The target is the chi subunit of DNA polymerase III from Gammaproteobacteria: MTQIDFYVLDQGNKREAESFACRLLEKAVQTSEVIYVHTASLLQAQQLDALLWTYREDSFLPHALYDEEKEAAIPIRIGFAAPDTDYLENMATNGLLVNLTTETPAFYRAFPRMMEIVFSDPSMQQLARERYRQYREEGHSINTHKIKAKEA

The starting binder is a nanobody, numbered sequentially along its chain: QVQLQESGGGLVQAGGSLRLSCAASGRDASFIIMGWFRQAPGKEREFVTAIYWKSGKTNYADSVKGRFTISRDNAKNTAYLQMNSLKPEDTAVYYCAGTRPGTSPTPSLYVYWGQGTQVTVSS

Folding the sequences together gives this model.
Amino acid sequence: MTQIDFYVLDQGNKREAESFACRLLEKAVQTSEVIYVHTASLLQAQQLDALLWTYREDSFLPHALYDEEKEAAIPIRIGFAAPDTDYLENMATNGLLVNLTTETPAFYRAFPRMMEIVFSDPSMQQLARERYRQYREEGHSINTHKIKAKEA
Amino acid sequence: QVQLQESGGGLVQAGGSLRLSCAASGRDASFIIMGWFRQAPGKEREFVTAIYWKSGKTNYADSVKGRFTISRDNAKNTAYLQMNSLKPEDTAVYYCAGTRPGTSPTPSLYVYWGQGTQVTVSS
């Protein structure tokens, strides 16, 4: 069973949603040992990787792309494909999955917790409602958080 | 406990160079990433550069690319910032920062900040 938290932004574009994701990661790293951020593409992963250095003036969140810095114990990994099996096995106790895509990651059950970030676009919100229904039918615990972009 | 101490700041004329050092001391002063941040008067602190400790991979803010170089000496647990072609807008307090894994049963990261060193670039 995976604990699922939906964060639904009430306004804002893709850039504001990525900035919110950085702030969410900042809070989450205080309570989760390892975080995997699932993005839609290599380009999106690279953009988030760069943003995590600059999104807030006094933040220092250790992070890397999933395929880089493999010998270091880096808590935030950013990818765009399924992680390998060994990595997923290490997520079972304290792993957090952050989904920035519009699709259900096939590997999400390997994580005890997943966060879904939903952009303020009607088509994205409809896709998120479909994922919500899927998770509910599968018996997962779900919380929904409505986020004002200014308060993010 | 880990302590970070910056040195090498000072006053320099535009076009000049400075080399900052950040020495880590303390038991088990190993790091995942070390970096430099700076804060000019009346402005927010900003990222300058970082180095991934084991691989040596670096990242630079656009404003310093080609002028600043971060390096490290693993044996001395020391990071260096070579600052060349300095401009008046580089005037700031420069802070060294480093992070390492926590040792508690709960997941955590320890982030260490130095006290800062003043760099002043005059025209």

The site centres on the target's Trp53, Phe60, Pro62 and Ile74, a largely nonpolar patch bordered by acidic residues such as Glu57, Glu68 and Glu69. The nanobody covers it with all three CDR loops and part of its framework. All structures and changes in binding here come from computation, not measurement.

## Mutant 1: Tyr52→His

Problem: The binder's Tyr52, in CDR2, rests against target Trp53, Glu69 and Ile74 and hydrogen-bonds to the His63 backbone. What does histidine do here?

Solution: The mutant ranks lower than the starting design, so tyrosine stays. His52 keeps the hydrogen bond and the Glu69 contact but loses Trp53 and Ile74. In this pose, the smaller ring probably buries less nonpolar surface.

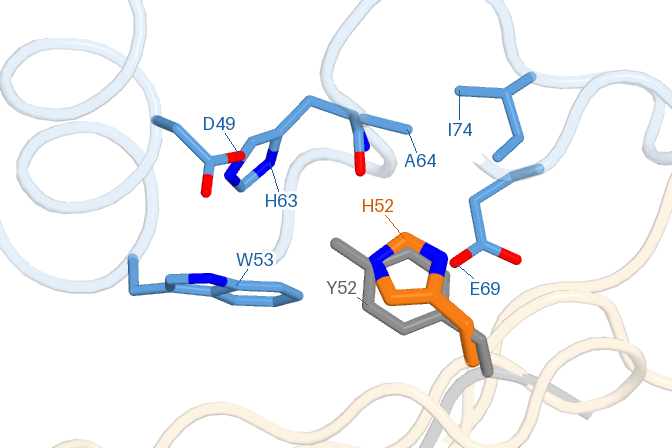
Tyr52→His near target Trp53, His63, Glu69 and Ile74, with the old side chain gray, the new one orange and target residues blue. Here and below, any dashes link polar atoms that lie close in one sampled model; a bond that most other predictions lack is treated as absent in the text.

## Mutant 2: Lys57→Ser

Problem: Lys57 in CDR2 lies against target Glu68, forming a salt bridge. How does serine compare?

Solution: The modelled interaction gets weaker, and the change is dropped. Ser57 only grazes target Glu69. Being short and uncharged, it cannot replace the salt bridge, which likely explains the loss.

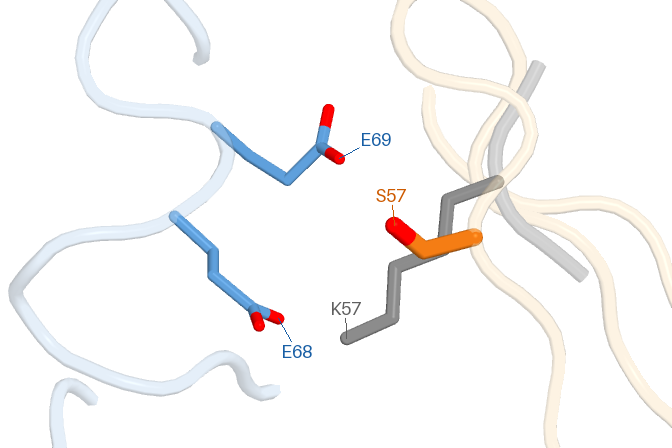
Lys57→Ser beside target Glu68 and Glu69.

## Mutant 3: Pro101→Arg

Problem: Pro101 in CDR3 just brushes target Ala73. What follows from putting arginine there?

Solution: The change is predicted to improve binding, and this mutant becomes the running best. Arg101 makes fuller contact with Ala73. No salt bridge appears, so its longer reach may be what helps.

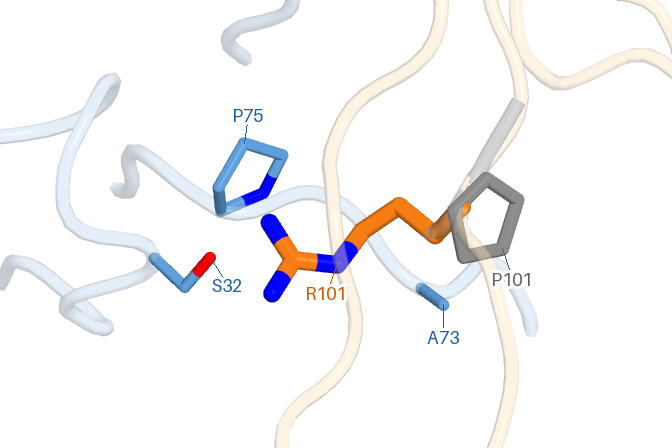
Pro101→Arg near target Ser32, Ala73 and Pro75.

## Mutant 4: Ala29→Phe

Problem: Ala29 in CDR1 has no consistent contact with the target. How does phenylalanine fare?

Solution: The mutant ranks far lower and is discarded. It cannot be placed reliably on the target, so contacts offer no explanation. One possibility is that the bulky ring distorts CDR1.

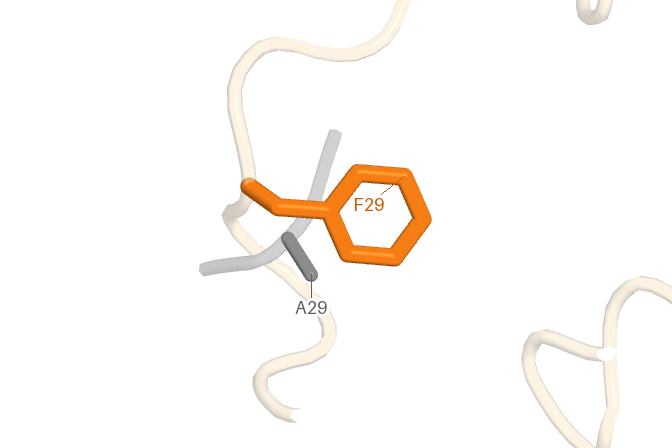
Ala29→Phe laid onto the earlier design's pose, with no target residue near enough to draw.

## Mutant 5: Asn59→Asp

Problem: Asn59 in CDR2 sits against target Trp53. What happens when its amide becomes aspartate's carboxylate?

Solution: The modelled interface deteriorates sharply, so asparagine remains. No dependable binding arrangement emerges. Since the two side chains are nearly the same size, charge is the likely cause: a carboxylate is costly to bury beside tryptophan, especially on an acidic surface.

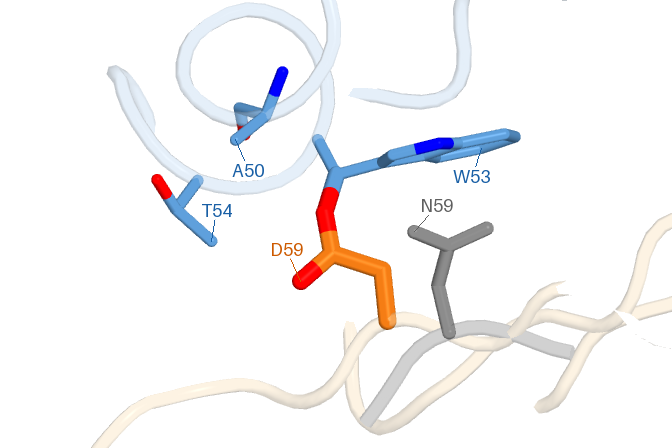
Asn59→Asp near target Ala50, Trp53 and Thr54.

## Mutant 6: Ile32→Leu

Problem: Ile32 in CDR1 touches target Ile74. What is the effect of its isomer, leucine?

Solution: The change is predicted to impair binding severely and is rejected. The mutant's position on the target is uncertain, leaving the cause open. Moving the branch point may upset the fit against Ile74 or the shape of the loop.

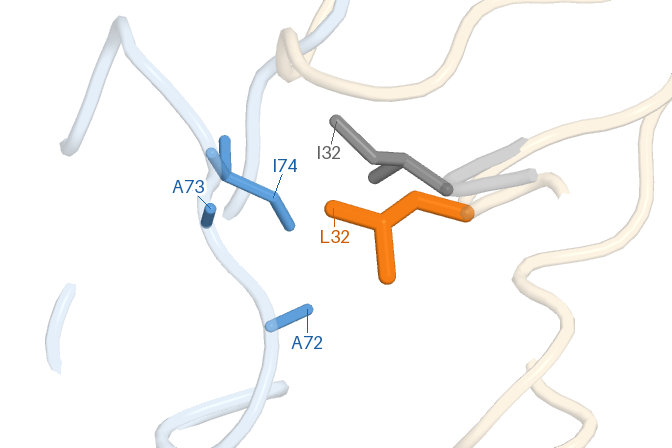
Ile32→Leu laid onto the earlier design's pose, near target Ala72, Ala73 and Ile74.

## Mutant 7: Tyr110→Lys

Problem: Tyr110 in CDR3 makes no lasting contact with the target. How does a lysine mutant rank?

Solution: It ranks higher, and Lys110 joins Arg101 in the running best. The lysine has no regular partner either, but contacts shift elsewhere. Binder Ile32 gains target Pro62 and Ala73, and binder Ala50 gains target Phe60. Meanwhile, binder Tyr52, Thr99 and Arg101 lose their packing against target Glu69, Phe60 and Ala73, respectively. The benefit seems indirect, perhaps from a small reseating of the nanobody.

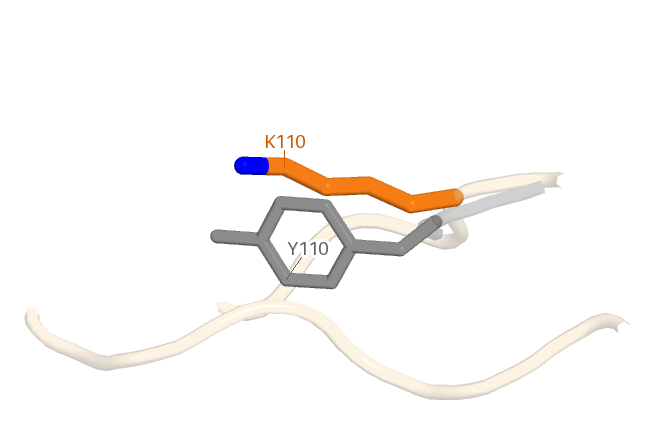
Tyr110→Lys with the old binder laid onto the new pose and no target residue near enough to draw.

## Mutant 8: Thr99→Trp

Problem: Thr99 in CDR3 now hydrogen-bonds to the backbone of target Phe60 and touches Pro62. What does tryptophan do in its place?

Solution: The modelled interaction gets weaker, so threonine is kept. Trp99 lies against both residues but lacks the hydrogen bond. Binder Ile32 trades target Pro62 and Ala73 for Glu71, and binder Arg45 loses a backbone hydrogen bond to target Glu57. Although binder Tyr52 gains contacts, the large ring probably displaces more useful ones.

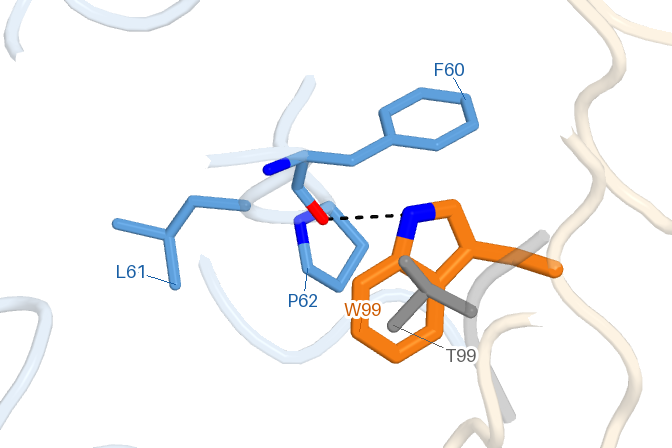
Thr99→Trp beside target Phe60, Leu61 and Pro62.

## Mutant 9: Ser104→Arg

Problem: Ser104 in CDR3 has no stable partner on the target. What comes of changing it to arginine?

Solution: Predicted binding is about the same, and the running best stands. Arg104 also finds no steady partner, so its charge probably stays in solvent.

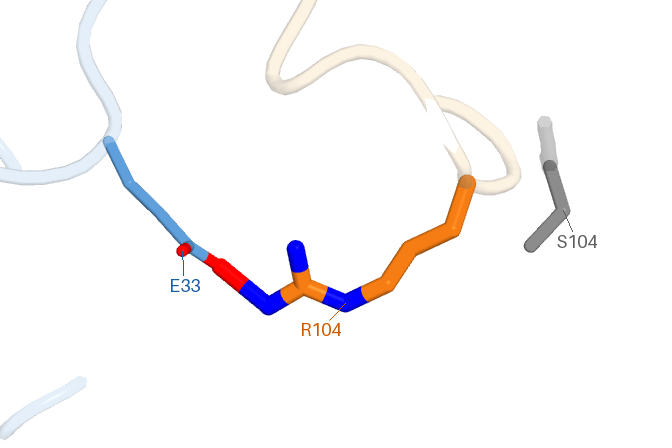
Ser104→Arg with target Glu33.

## Mutant 10: Pro107→Arg

Problem: In the running best, Pro107 of CDR3 does not consistently touch the target. How does arginine fare here?

Solution: The mutant ranks about level and is not carried forward. Arg107 forms a salt bridge with target Glu33, while binder Arg101 gains contacts with target Glu33 and the Val29 backbone. At the edge of the site, these may only repay the cost of shedding water and ordering flexible side chains.

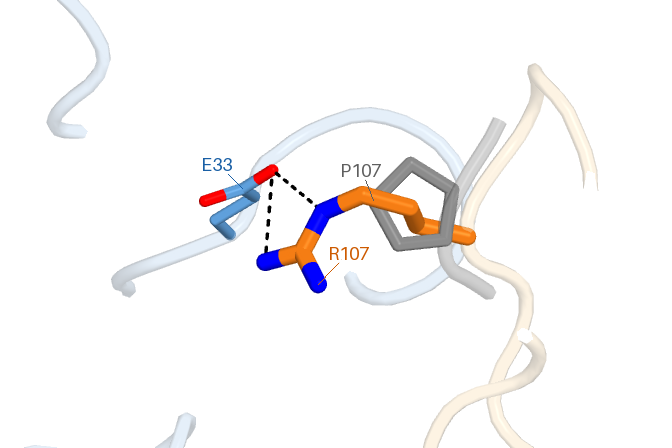
Pro107→Arg with target Glu33.

## Mutant 11: Tyr52→Glu

Problem: Binder Tyr52 now touches target Trp53, His63 and Ile74, still hydrogen-bonding to the His63 backbone. What does glutamate do?

Solution: The modelled interaction is essentially unchanged, and tyrosine stays. Glu52 retains only the Ile74 contact and approaches the like-charged target Glu71. Binder Lys57 switches its salt bridge from target Glu68 to Asp67, and binder Leu109 gains target Pro62. Such shifts may compensate, but the contacts do not clearly explain the tolerance.

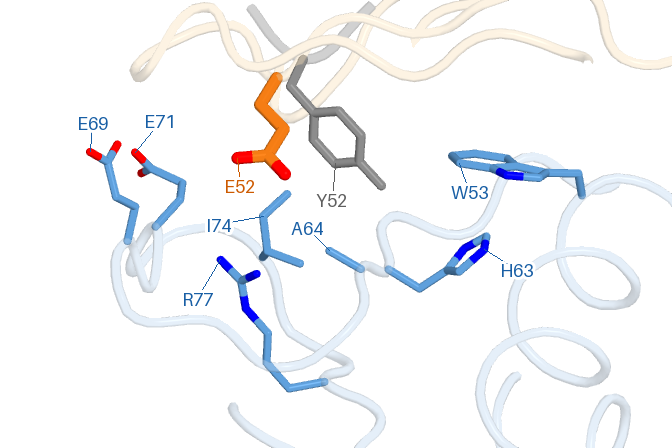
Tyr52→Glu near target Trp53, His63, Glu71 and Ile74.

## Mutant 12: Tyr52→His

Problem: Binder Tyr52 still meets target Trp53, His63 and Ile74. What does histidine do with Arg101 and Lys110 present?

Solution: The modelled interface improves, and His52 enters the running best. It keeps the hydrogen bond to the His63 backbone and, unlike in mutant 1, touches both Trp53 and Ile74. Binder Phe47 and Leu109 also gain target Thr54 and Pro62, respectively. The CDR3 changes may seat the nanobody so that the smaller ring fits, though neither can be credited alone.

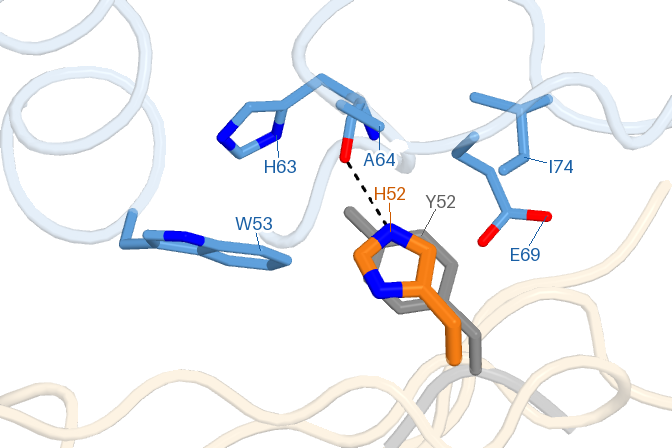
Tyr52→His near target Trp53, His63, Glu69 and Ile74.

## Mutant 13: Val111→Thr

Problem: Val111 in CDR3 leans on target Phe60. What happens when threonine replaces one methyl group with a hydroxyl?

Solution: The ranking hardly moves, and valine is retained. Thr111 still touches Phe60, suggesting that a similar shape is enough here.

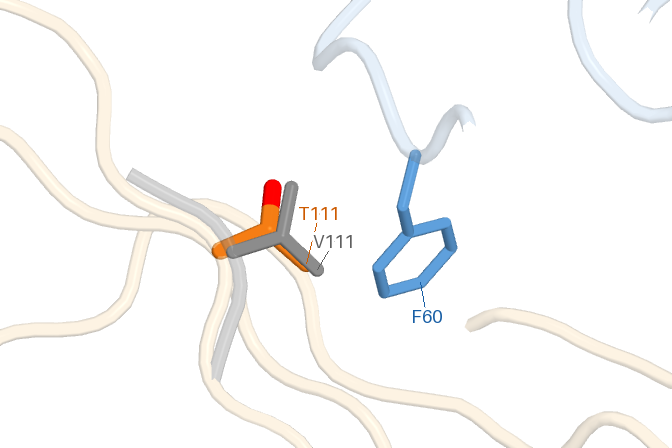
Val111→Thr beside target Phe60.

## Mutant 14: Ile33→Ala

Problem: Ile33 in CDR1 contacts target Trp53, Phe60 and Pro62. How does alanine compare?

Solution: Alanine is predicted to impair binding and is not kept. It reaches Phe60 and Pro62 but not Trp53, and binder His52 loses Trp53 too. The short side chain probably leaves the centre of the interface underfilled.

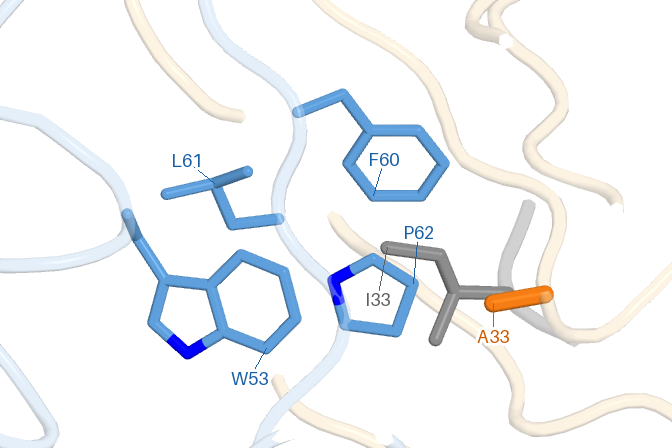
Ile33→Ala among target Trp53, Phe60 and Pro62.

## Mutant 15: Ile33→Tyr

Problem: With binder Ile33 again against target Trp53, Phe60 and Pro62, what does tyrosine do there?

Solution: The modelled interaction gets much weaker, so isoleucine stays. Tyr33 touches all three and hydrogen-bonds to the target's His63 backbone. However, binder His52 loses its own bond there and its Trp53 contact, and binder Arg45 loses a salt bridge with target Asp58. The ring likely crowds its neighbours, outweighing new contacts made by CDR3.

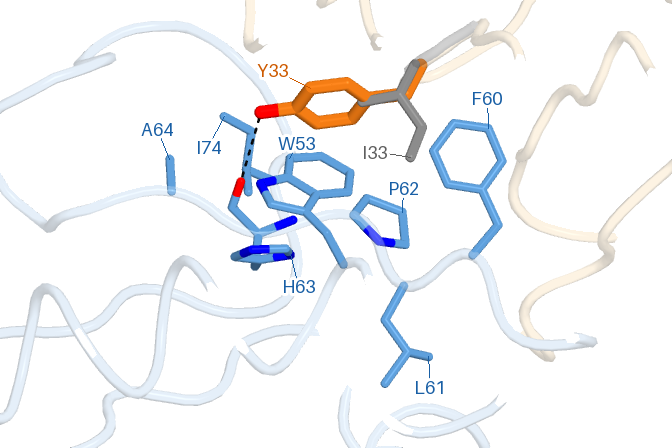
Ile33→Tyr among target Trp53, Phe60, Pro62 and His63.

## What the target wants

The overall best is mutant 12, which combines Tyr52→His, Pro101→Arg and Tyr110→Lys. It ranks far higher than the start, and its interface is predicted with confidence.

Its sequence is: QVQLQESGGGLVQAGGSLRLSCAASGRDASFIIMGWFRQAPGKEREFVTAIHWKSGKTNYADSVKGRFTISRDNAKNTAYLQMNSLKPEDTAVYYCAGTRRGTSPTPSLKVYWGQGTQVTVSS

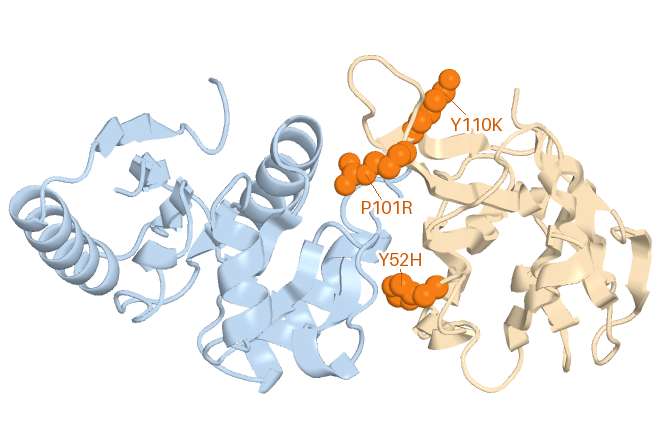
The final complex, with the target pale blue, the binder pale orange and side chains that differ from the start as orange spheres.

The predictions favor a closely fitted, mostly nonpolar cover over target Trp53, Phe60, Pro62 and Ile74. On the binder, that means isoleucine at 32 and 33, supported by framework Phe37 and Phe47, with neutral Asn59 and a small branched residue at 111. Compact Thr99 and His52 supply hydrogen bonds to the target's backbone, although histidine is favored only in the design carrying Arg101 and Lys110. At the rim, the predictions favor keeping binder Lys57 paired with target Glu68, while extra arginines at binder positions 104 or 107 add no clear benefit.

The binder changes they disfavor are added bulk at 29, 33 or 99, a smaller residue at 33, altered branching at 32 and negative charge at 59.